# Tuning a minibinder against tRNA-specific adenosine deaminase

Target, tRNA-specific adenosine deaminase: MIHSNHFMQYAINEARKAFDTAEVPVGAVIVCGEQIITKVHNLSISDMDITAHAEILALREASHKLQTRYLTECDLYVTLEPCAMCAYAISLARIRRLYFGAYDPKTGGVDHGPCIFAHSSTHHKPEYYGGIEERRCSKLLKDFFINKR

Starting binder, 94 residues: QEEVRRFLDRYYEFLARYFSPEDIRLFYRNVVEHMTLEQAREIVRFIEEMIERYPDKFQDERLGRRFLRVAIYHIRTPEVDYDDVEEFLRRQIQ

Predicted starting complex, target first:
């Protein structure tokens, strides 16, 4: 129970690392077989790459480490609701379960905007759960953007 | 598991007033897989209480979905902290 609950905490720790280096504080982890395969955070600012979202980096690293294009036995924990790009990438990777923290009414693509997993063209959709450690995930984002005024 | 499912079936029409069929199926699957009958009774009572206490939040299907999916997450990890789920619900805005 409590021990399984802690995987989002690792994603939050990654988000804090991003915060400390002036990156958008979004962290992600991929778990397979109760083992963390990858821990990453947003690098879009430092890499000058608008697609370097935590989810994309996590999927790429996990696929490389596991030597597979499909992550059907893997769960993804991310501190912010995936945008449309990332939600579709998660579908393409055939992630088993998605856990996300803060909801993103402006740019989210799961429960907001295009609602990618509800779209008829989405071949695979994960089980998904939002609001996991929501307060902690939201606080990092709020603090980041307040400091960037 | 069959006893839990029969219990849940008695509440389908009530839940369908507030949650989509997809969300209810996900909830039932997780309750049947992870909970005893006593635990299932407890979580259904909790859902009833939250709808009673915060009726306006359950008029928005999106907020209802957020609530139910957080509750299901607790089932999977595998103990429901009812105060934490209620606190989450209270914080939700459209």
């Amino acid at each position: 129970m409590i021990h399984s609950n802690h995987f989002m905490q690792y994603a939050i720790n990654e988000a804090r690392k991003a915060f400390d280096t002036a990156e958008v504080p979004v962290g992600a982890v991929i778990v397979c077989g109760e083992q963390i395969i990858t821990k990453v955070h947003n690098l879009s600012i430092s890499d000058m790459d608008i697609t370097a979202h935590a989810e994309i980096l996590a999927l790429r690293e996990a696929s490389h480490k596991l030597q597979t294009r499909y992550l059907t036995e893997c769960d993804l924990y991310v501190t912010l609701e995936p945008c449309a790009m990332c939600a579709y990438a998660i579908s393409l990777a055939r992630i088993r379960r998605l856990y996300f923290g803060a909801y993103d009414p402006k740019t989210g693509g799961v429960d907001h905007g295009p609602c990618i997993f509800a779209h008829s063209s989405t071949h695979h959709k994960p089980e998904y759960y939002g609001g996991i450690e929501e307060r902690r995930c939201s606080k990092l984002l709020k603090d980041f953007f307040i400091n960037k005024r | 598991q069959e006893e839990v499912r029969r219990f849940l079936d008695r509440y389908y029409e009530f839940l369908a007033r507030y949650f989509s069929p997809e969300d209810i199926r996900l909830f039932y699957r997780n309750v049947v897989e992870h909970m005893t009958l006593e635990q299932a009774r407890e979580i259904v009572r909790f859902i009833e209480e939250m709808i009673e206490r915060y009726p306006d939040k359950f008029q928005d299907e999106r907020l209802g979905r957020r609530f139910l999916r957080v509750a299901i997450y607790h089932i999977r990890t595998p103990e429901v902290d009812y105060d934490d789920v209620e606190e989450f619900l209270r914080r939700q805005i459209q």

The target site centres on strands carrying Arg97, Tyr99 and Glu127 to Gly130. Around them are loops with Ser4, Asn5, Tyr103, Asp111, His112, Gly131 and Ile132, and a helix with Glu134 and Arg135. The binder lays helix 5 across this surface, flanked by helices 2 and 6.

All structures and binding changes here are computed, and none has been checked by measurement. Mutations are always in the binder, and each round is compared with the current lead, initially the starting sequence.

## Helix 5 and its flanking helices

Round 1 is Arg29His, Ile72Val and Phe88Leu, and the predicted call is much worse. The variant cannot be placed reliably on the target. In the lead, Arg29 forms a salt bridge with the target's Glu127, while Ile72 rests on its Tyr129 and Phe88 on its Gly131 and Glu134. Shortening all three probably weakens charge pairing and surface fit together.

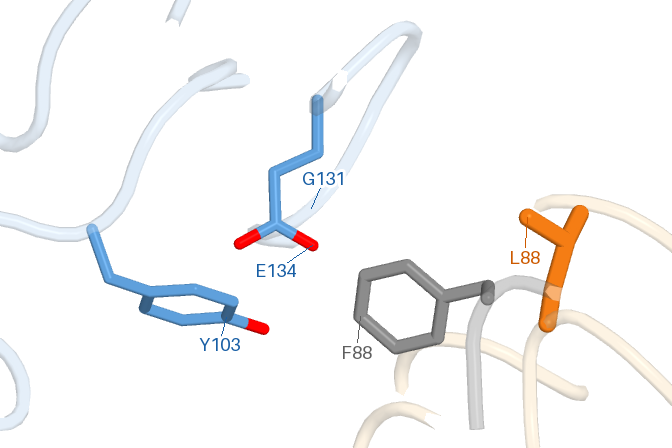
Phe88Leu near the target's Tyr103, Gly131 and Glu134, with the old side chain gray, the new one orange and target residues blue. Here and below, any dashes link polar atoms that lie close in one sampled model; the text goes by what most predictions agree on, which may be fewer bonds.

In round 2, adding Val70Tyr, Thr77Gln and Arg91Tyr should make binding much tighter. Tyr70 stays against the target's Gly131, where the lack of a side chain leaves room for a ring. Position 77 trades contact with the target's Asn5 for a hydrogen bond to its Ser4 backbone. Tyr91 gives up a salt bridge to the target's Glu134, which binder Gln92 now hydrogen-bonds, but also removes a positive charge beside the target's Arg135. Any of these may contribute, and all three mutations enter the current lead.

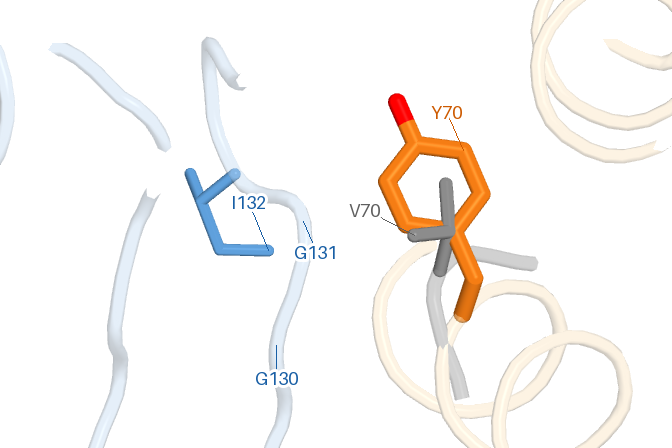
Val70Tyr beside the target's Gly130, Gly131 and Ile132.

Round 3 brings Glu22Trp, Arg65Tyr and Gln77Thr, and predicted binding worsens sharply. Tyr65 offers the target's Asp111 a neutral hydrogen bond where arginine made a salt bridge. Thr77 still touches the target's Ser4 but loses the backbone hydrogen bond, and Trp22 finds no lasting partner. The weaker polar pairing is a plausible cause.

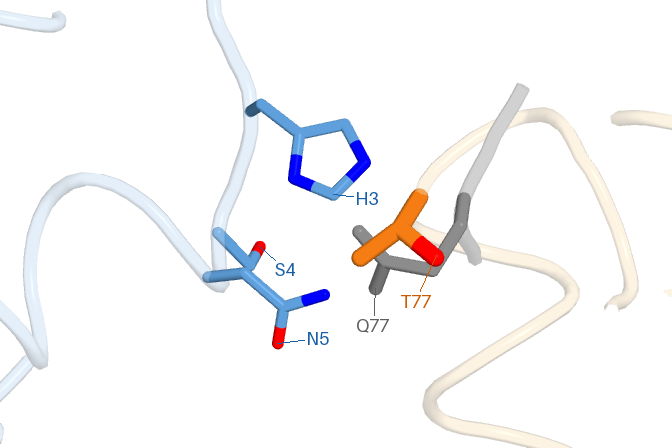
Gln77Thr next to the target's His3, Ser4 and Asn5.

## The strands and the Gly131 loop

Were the binder to take on Tyr73Ser, Arg76Gln and Phe88Ser in round 4, the expected result would be a large loss of binding. No dependable binding mode emerges. In the lead, Tyr73 sits against the target's Tyr99, Tyr129 and Ile132, and Arg76 lies along its Arg97 and Tyr129 while pairing with Glu127. Swapping two rings for serines likely strips away much of the buried surface.

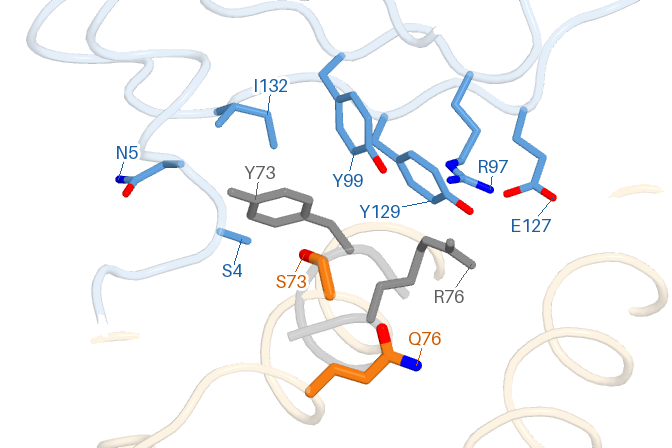
Arg76Gln and Tyr73Ser, laid onto the earlier design's pose, near the target's Arg97, Tyr99, Glu127, Tyr129 and Ile132.

Round 5's Tyr70Asn, Ile72Val and Arg76Leu variant is predicted to underperform the current lead by a wide margin. Asn70 hydrogen-bonds to the target backbone at Gly130 and Gly131, which may be a poor trade for the ring's coverage. Val72 and Leu76 both still meet the target's Tyr129, but leucine gives up the contacts with its Arg97 and Glu127.

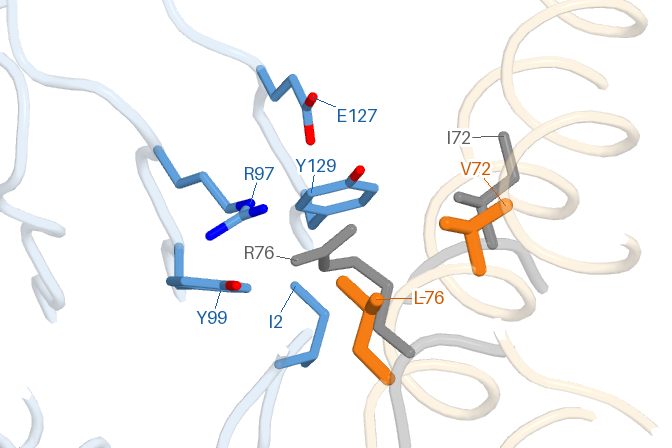
Arg76Leu and Ile72Val facing the target's Arg97, Tyr99, Glu127 and Tyr129.

Carrying Asn30His, Tyr70Leu and Pro78Gly in round 6, the modelled complex appears about as stable as the current lead. Leu70 shifts from the target's Gly131 to its Ile132, a natural hydrophobic partner. His30 adds a hydrogen bond to the target's Tyr129, and Gly78 stays out of contact. Position 70 apparently need not be aromatic, though His30 could be masking a cost. The lead is unchanged.

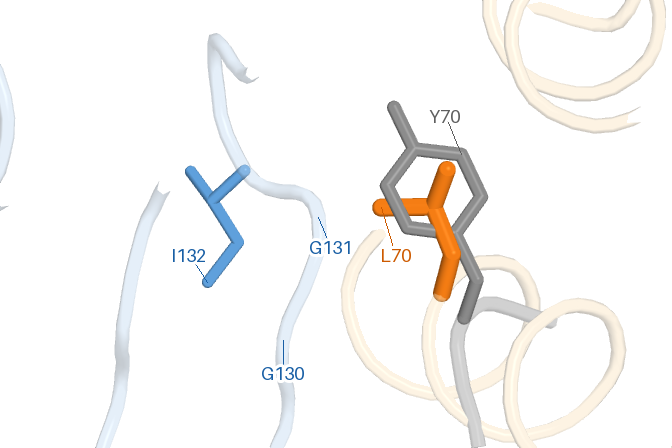
Tyr70Leu beside the target's Gly130, Gly131 and Ile132.

Round 7 is Leu26Tyr, Arg29Met and Phe88Tyr, and the computed call is much worse. Met29 cannot keep the salt bridge to the target's Glu127, and Tyr26 only grazes that residue where leucine sat against it. Tyr88 gains a hydrogen bond to the target's Glu134, but binder Gln92 loses its own. Helix 2 seems to lose its hold with little gained elsewhere.

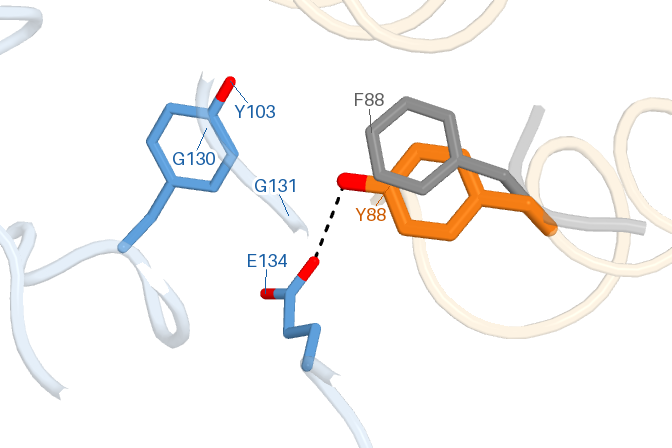
Phe88Tyr near the target's Tyr103, Gly130, Gly131 and Glu134.

In round 8, adding Asn30Val, Tyr70Ser and Arg76Tyr should make binding far weaker. Ser70 no longer keeps contact with the target, and Val30 is marginal, as asparagine was. Tyr76 preserves contact with the target's Arg97 and Tyr129 and turns the Glu127 salt bridge into a hydrogen bond. The vacated space over the target's Gly131 is a reasonable suspect.

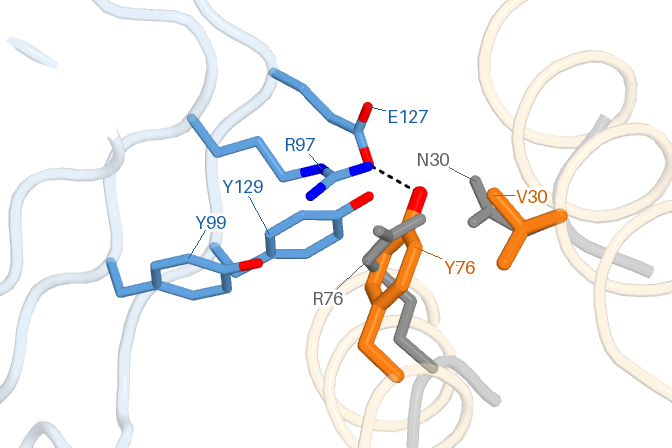
Arg76Tyr and Asn30Val near the target's Arg97, Tyr99, Glu127 and Tyr129.

## The acidic residues and the surface between them

With Arg29Trp, Arg62His and Tyr91Phe in round 9, predicted binding worsens greatly. Trp29 only brushes the target's Glu127, so the salt bridge goes. Arg62 had hydrogen-bonded to the target's Asp111 backbone and leaned on His112, whereas the shorter histidine holds neither. Phe91 sits more closely against the target's Glu134 and Arg135, apparently too little to make up for the arginines.

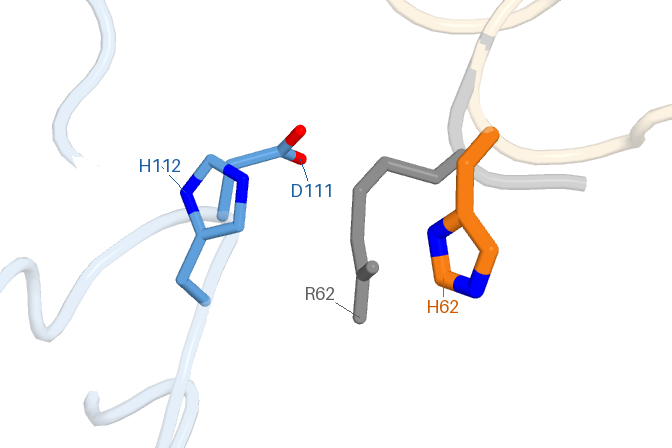
Arg62His by the target's Asp111 and His112.

Were round 10's Glu22Tyr, Tyr70Ser and Tyr73Asn adopted, the predicted result would be a severe loss of binding. The modelling finds no trustworthy placement. Glu22 hardly meets the target in the lead, so the likelier cause is removing both helix 5 rings, which cover the target's Tyr99, Tyr129, Gly131 and Ile132.

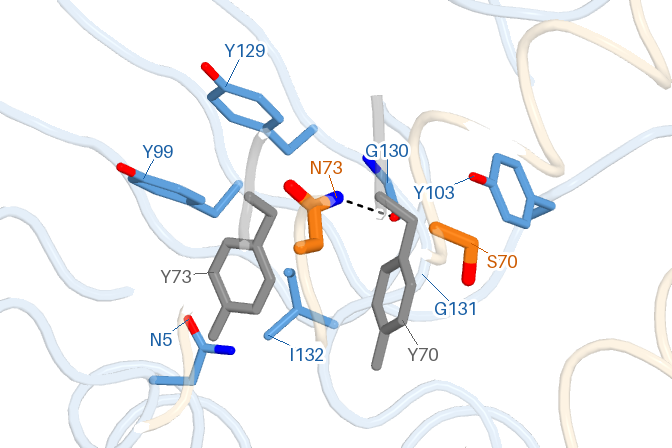
Tyr73Asn and Tyr70Ser near the target's Tyr99, Tyr129, Gly131 and Ile132.

The Glu22Gln, Arg66Val and Phe88Met variant in round 11 is expected to underperform the current lead. Val66 still touches the target's Tyr103, but cannot supply arginine's salt bridge to Asp111 or hydrogen bond to His112. Met88 and the unmutated Tyr70 both come off the target's Gly131, and Gln22 has no partner. Either the lost polar contacts or the uncovered glycine could be responsible.

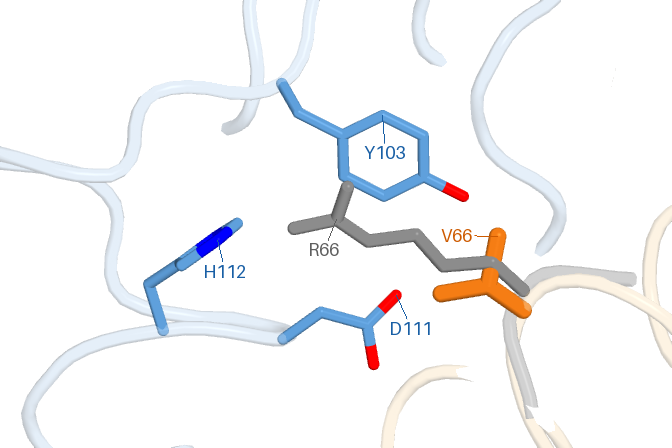
Arg66Val among the target's Tyr103, Asp111 and His112.

## Around Glu134 and Arg97

Carrying Tyr70Thr, Phe88His and Gln92Ser in round 12, the modelled complex appears much less stable than the current lead. His88 keeps a ring on the target's Gly131, but Thr70 only skims Gly130. Ser92 is presumably too short for glutamine's hydrogen bond to the target's Glu134. Once more, a small polar residue at 70 accompanies a large drop.

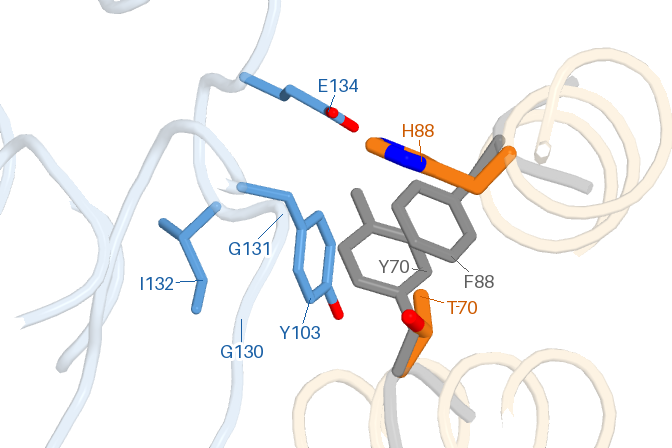
Phe88His and Tyr70Thr near the target's Tyr103, Gly130, Gly131, Ile132 and Glu134.

Round 13 is Arg76Met, Pro78Gly and Tyr91Phe, and the predicted call is no real difference, so the lead stays. Met76 retains contact with the target's Arg97 and Tyr129. It loses the Glu127 salt bridge but also removes the like charge beside Arg97, and these effects may cancel. Phe91 grazes the target's Arg135 as tyrosine did, and Gly78 makes no contact.

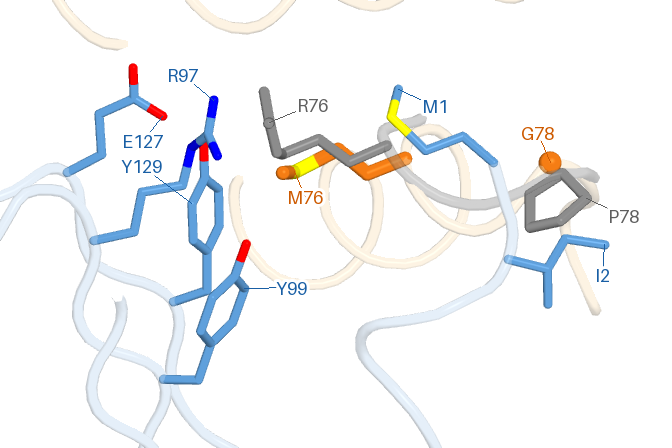
Arg76Met and Pro78Gly with the target's Arg97, Tyr99, Glu127 and Tyr129.

In round 14, adding Arg69Leu, Tyr73Phe and Arg76Lys should make binding much weaker. The variant has no reliable docked arrangement. Leucine cannot make Arg69's hydrogen bond to the target's Tyr128 backbone, which may matter. The other two swaps look conservative, but neither Tyr73's hydroxyl nor Arg76's flat guanidinium can be ruled out.

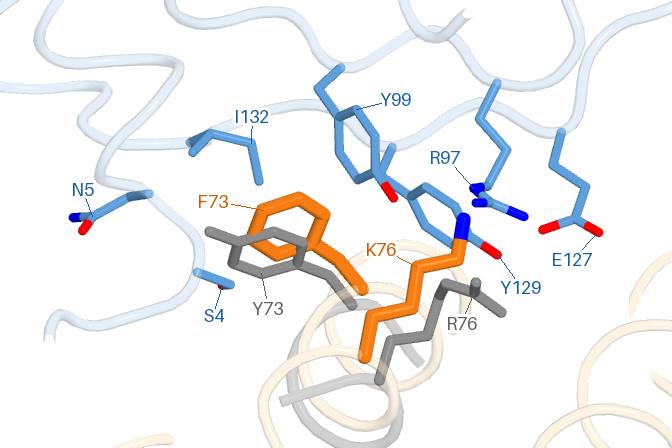
Tyr73Phe and Arg76Lys, laid onto the earlier design's pose, near the target's Arg97, Tyr99, Glu127, Tyr129 and Ile132.

## Tyr103 and the rim of the site

With Ile51Val, Pro78Gly and Phe88Met in round 15, predicted binding improves, and all three join the current lead. Val51 in helix 3 and Gly78 in a loop do not touch the target, and Met88 meets its Gly131 more lightly than phenylalanine did. Binder Tyr91 and Gln92 gain contact with the target's Glu134 and Tyr103 respectively, while Arg76 loses its salt bridge. Helix 6 may be settling differently, but the contacts do not clearly explain the gain.

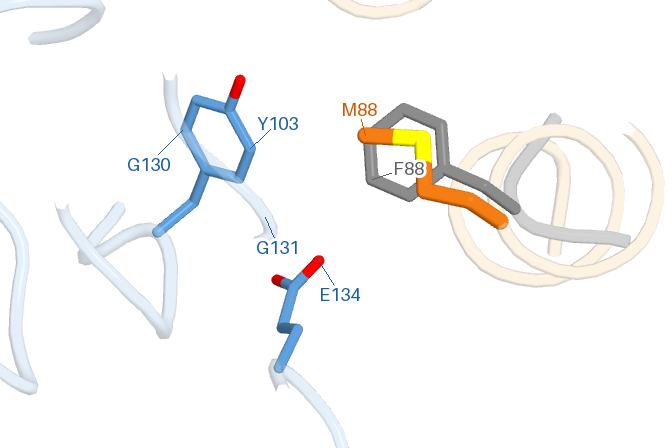
Phe88Met near the target's Tyr103, Gly130, Gly131 and Glu134.

Were the binder to take on Asn30His, Arg66Met and Met88Phe in round 16, the expected result would be essentially no change in binding. Met66 loses arginine's polar bonds but lies against the target's Tyr103 and Asp111. His30 hydrogen-bonds to the target's Glu127 and Tyr129, and Phe88 covers its Tyr103 and Gly131, while binder Tyr91 pulls away. Gains and losses seem to balance, and the lead stays.

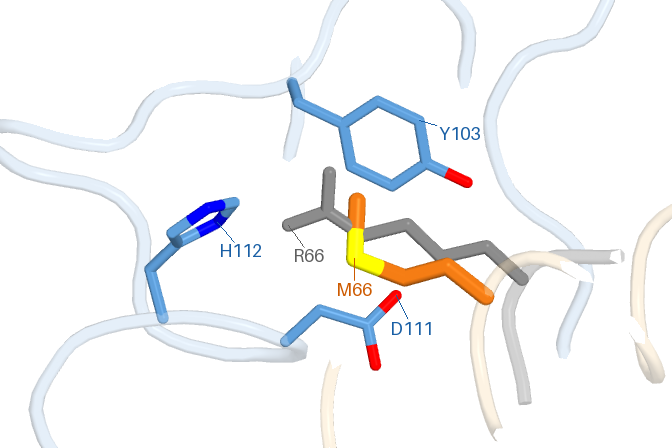
Arg66Met among the target's Tyr103, Asp111 and His112.

Round 17's Arg62Phe, Ile72Val and Gln77Arg variant is predicted to fall far short of the current lead. Phe62 cannot hydrogen-bond to the target's Asp111 backbone, and binder Arg66 loses its salt bridge there too. Binder Gln92 also lets go of the target's Tyr103 and Glu134. Val72 still meets the target's Tyr129, and position 77 is marginal before and after, so the disrupted polar contacts are a plausible cause.

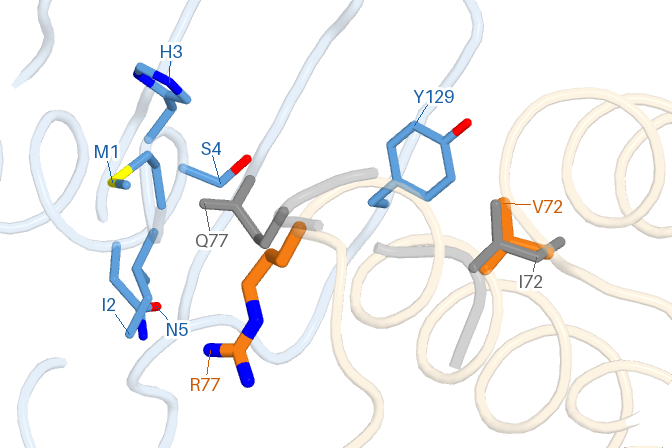
Gln77Arg and Ile72Val with the target's Met1 to Asn5 and Tyr129.

## What the target wants from a binder

The best design overall comes from round 15 and is predicted to bind far better than the start. It carries Ile51Val, Val70Tyr, Thr77Gln, Pro78Gly, Phe88Met and Arg91Tyr.

Final sequence: QEEVRRFLDRYYEFLARYFSPEDIRLFYRNVVEHMTLEQAREIVRFIEEMVERYPDKFQDERLGRRFLRYAIYHIRQGEVDYDDVEEMLRYQIQ

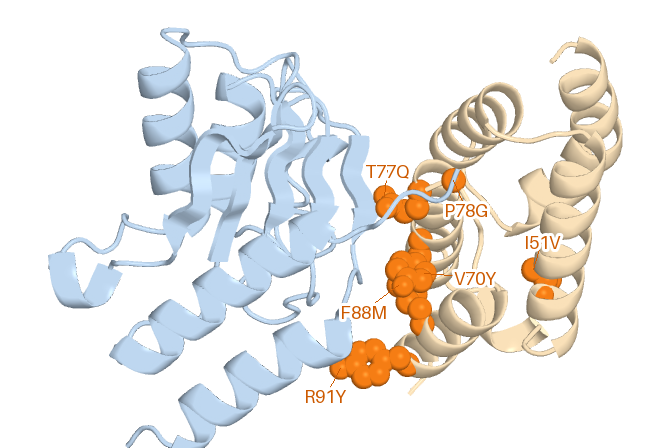
The whole final complex, with the target pale blue, the binder pale orange and side chains that differ from the start as orange spheres.

No mutation is tested alone, so these preferences are inferred from combinations. The predictions favor a bulky, largely hydrophobic centre on helix 5: Tyr73 against the target's Tyr99, Tyr129 and Ile132, Ile72 on its Tyr129, and tyrosine or leucine at 70 over its Gly131 loop. Position 76 suits a long, flexible chain along the target's Arg97 and Tyr129, with methionine tolerated in place of arginine.

Around that centre, they favor binder Arg29 for the target's Glu127, Arg62 and Arg65 for its Asp111, and Arg69 for its Tyr128 backbone. Position 66 accepts arginine or methionine beside the target's Tyr103. On helix 6, they favor methionine or phenylalanine at 88, a neutral aromatic at 91 beside the target's Arg135, and Gln92 reaching its Glu134.

The changes to avoid, going by the predictions, are small polar residues at 70, any replacement of Tyr73, trimming Ile72 to valine, and giving up the arginines at 29, 62, 65 or 69.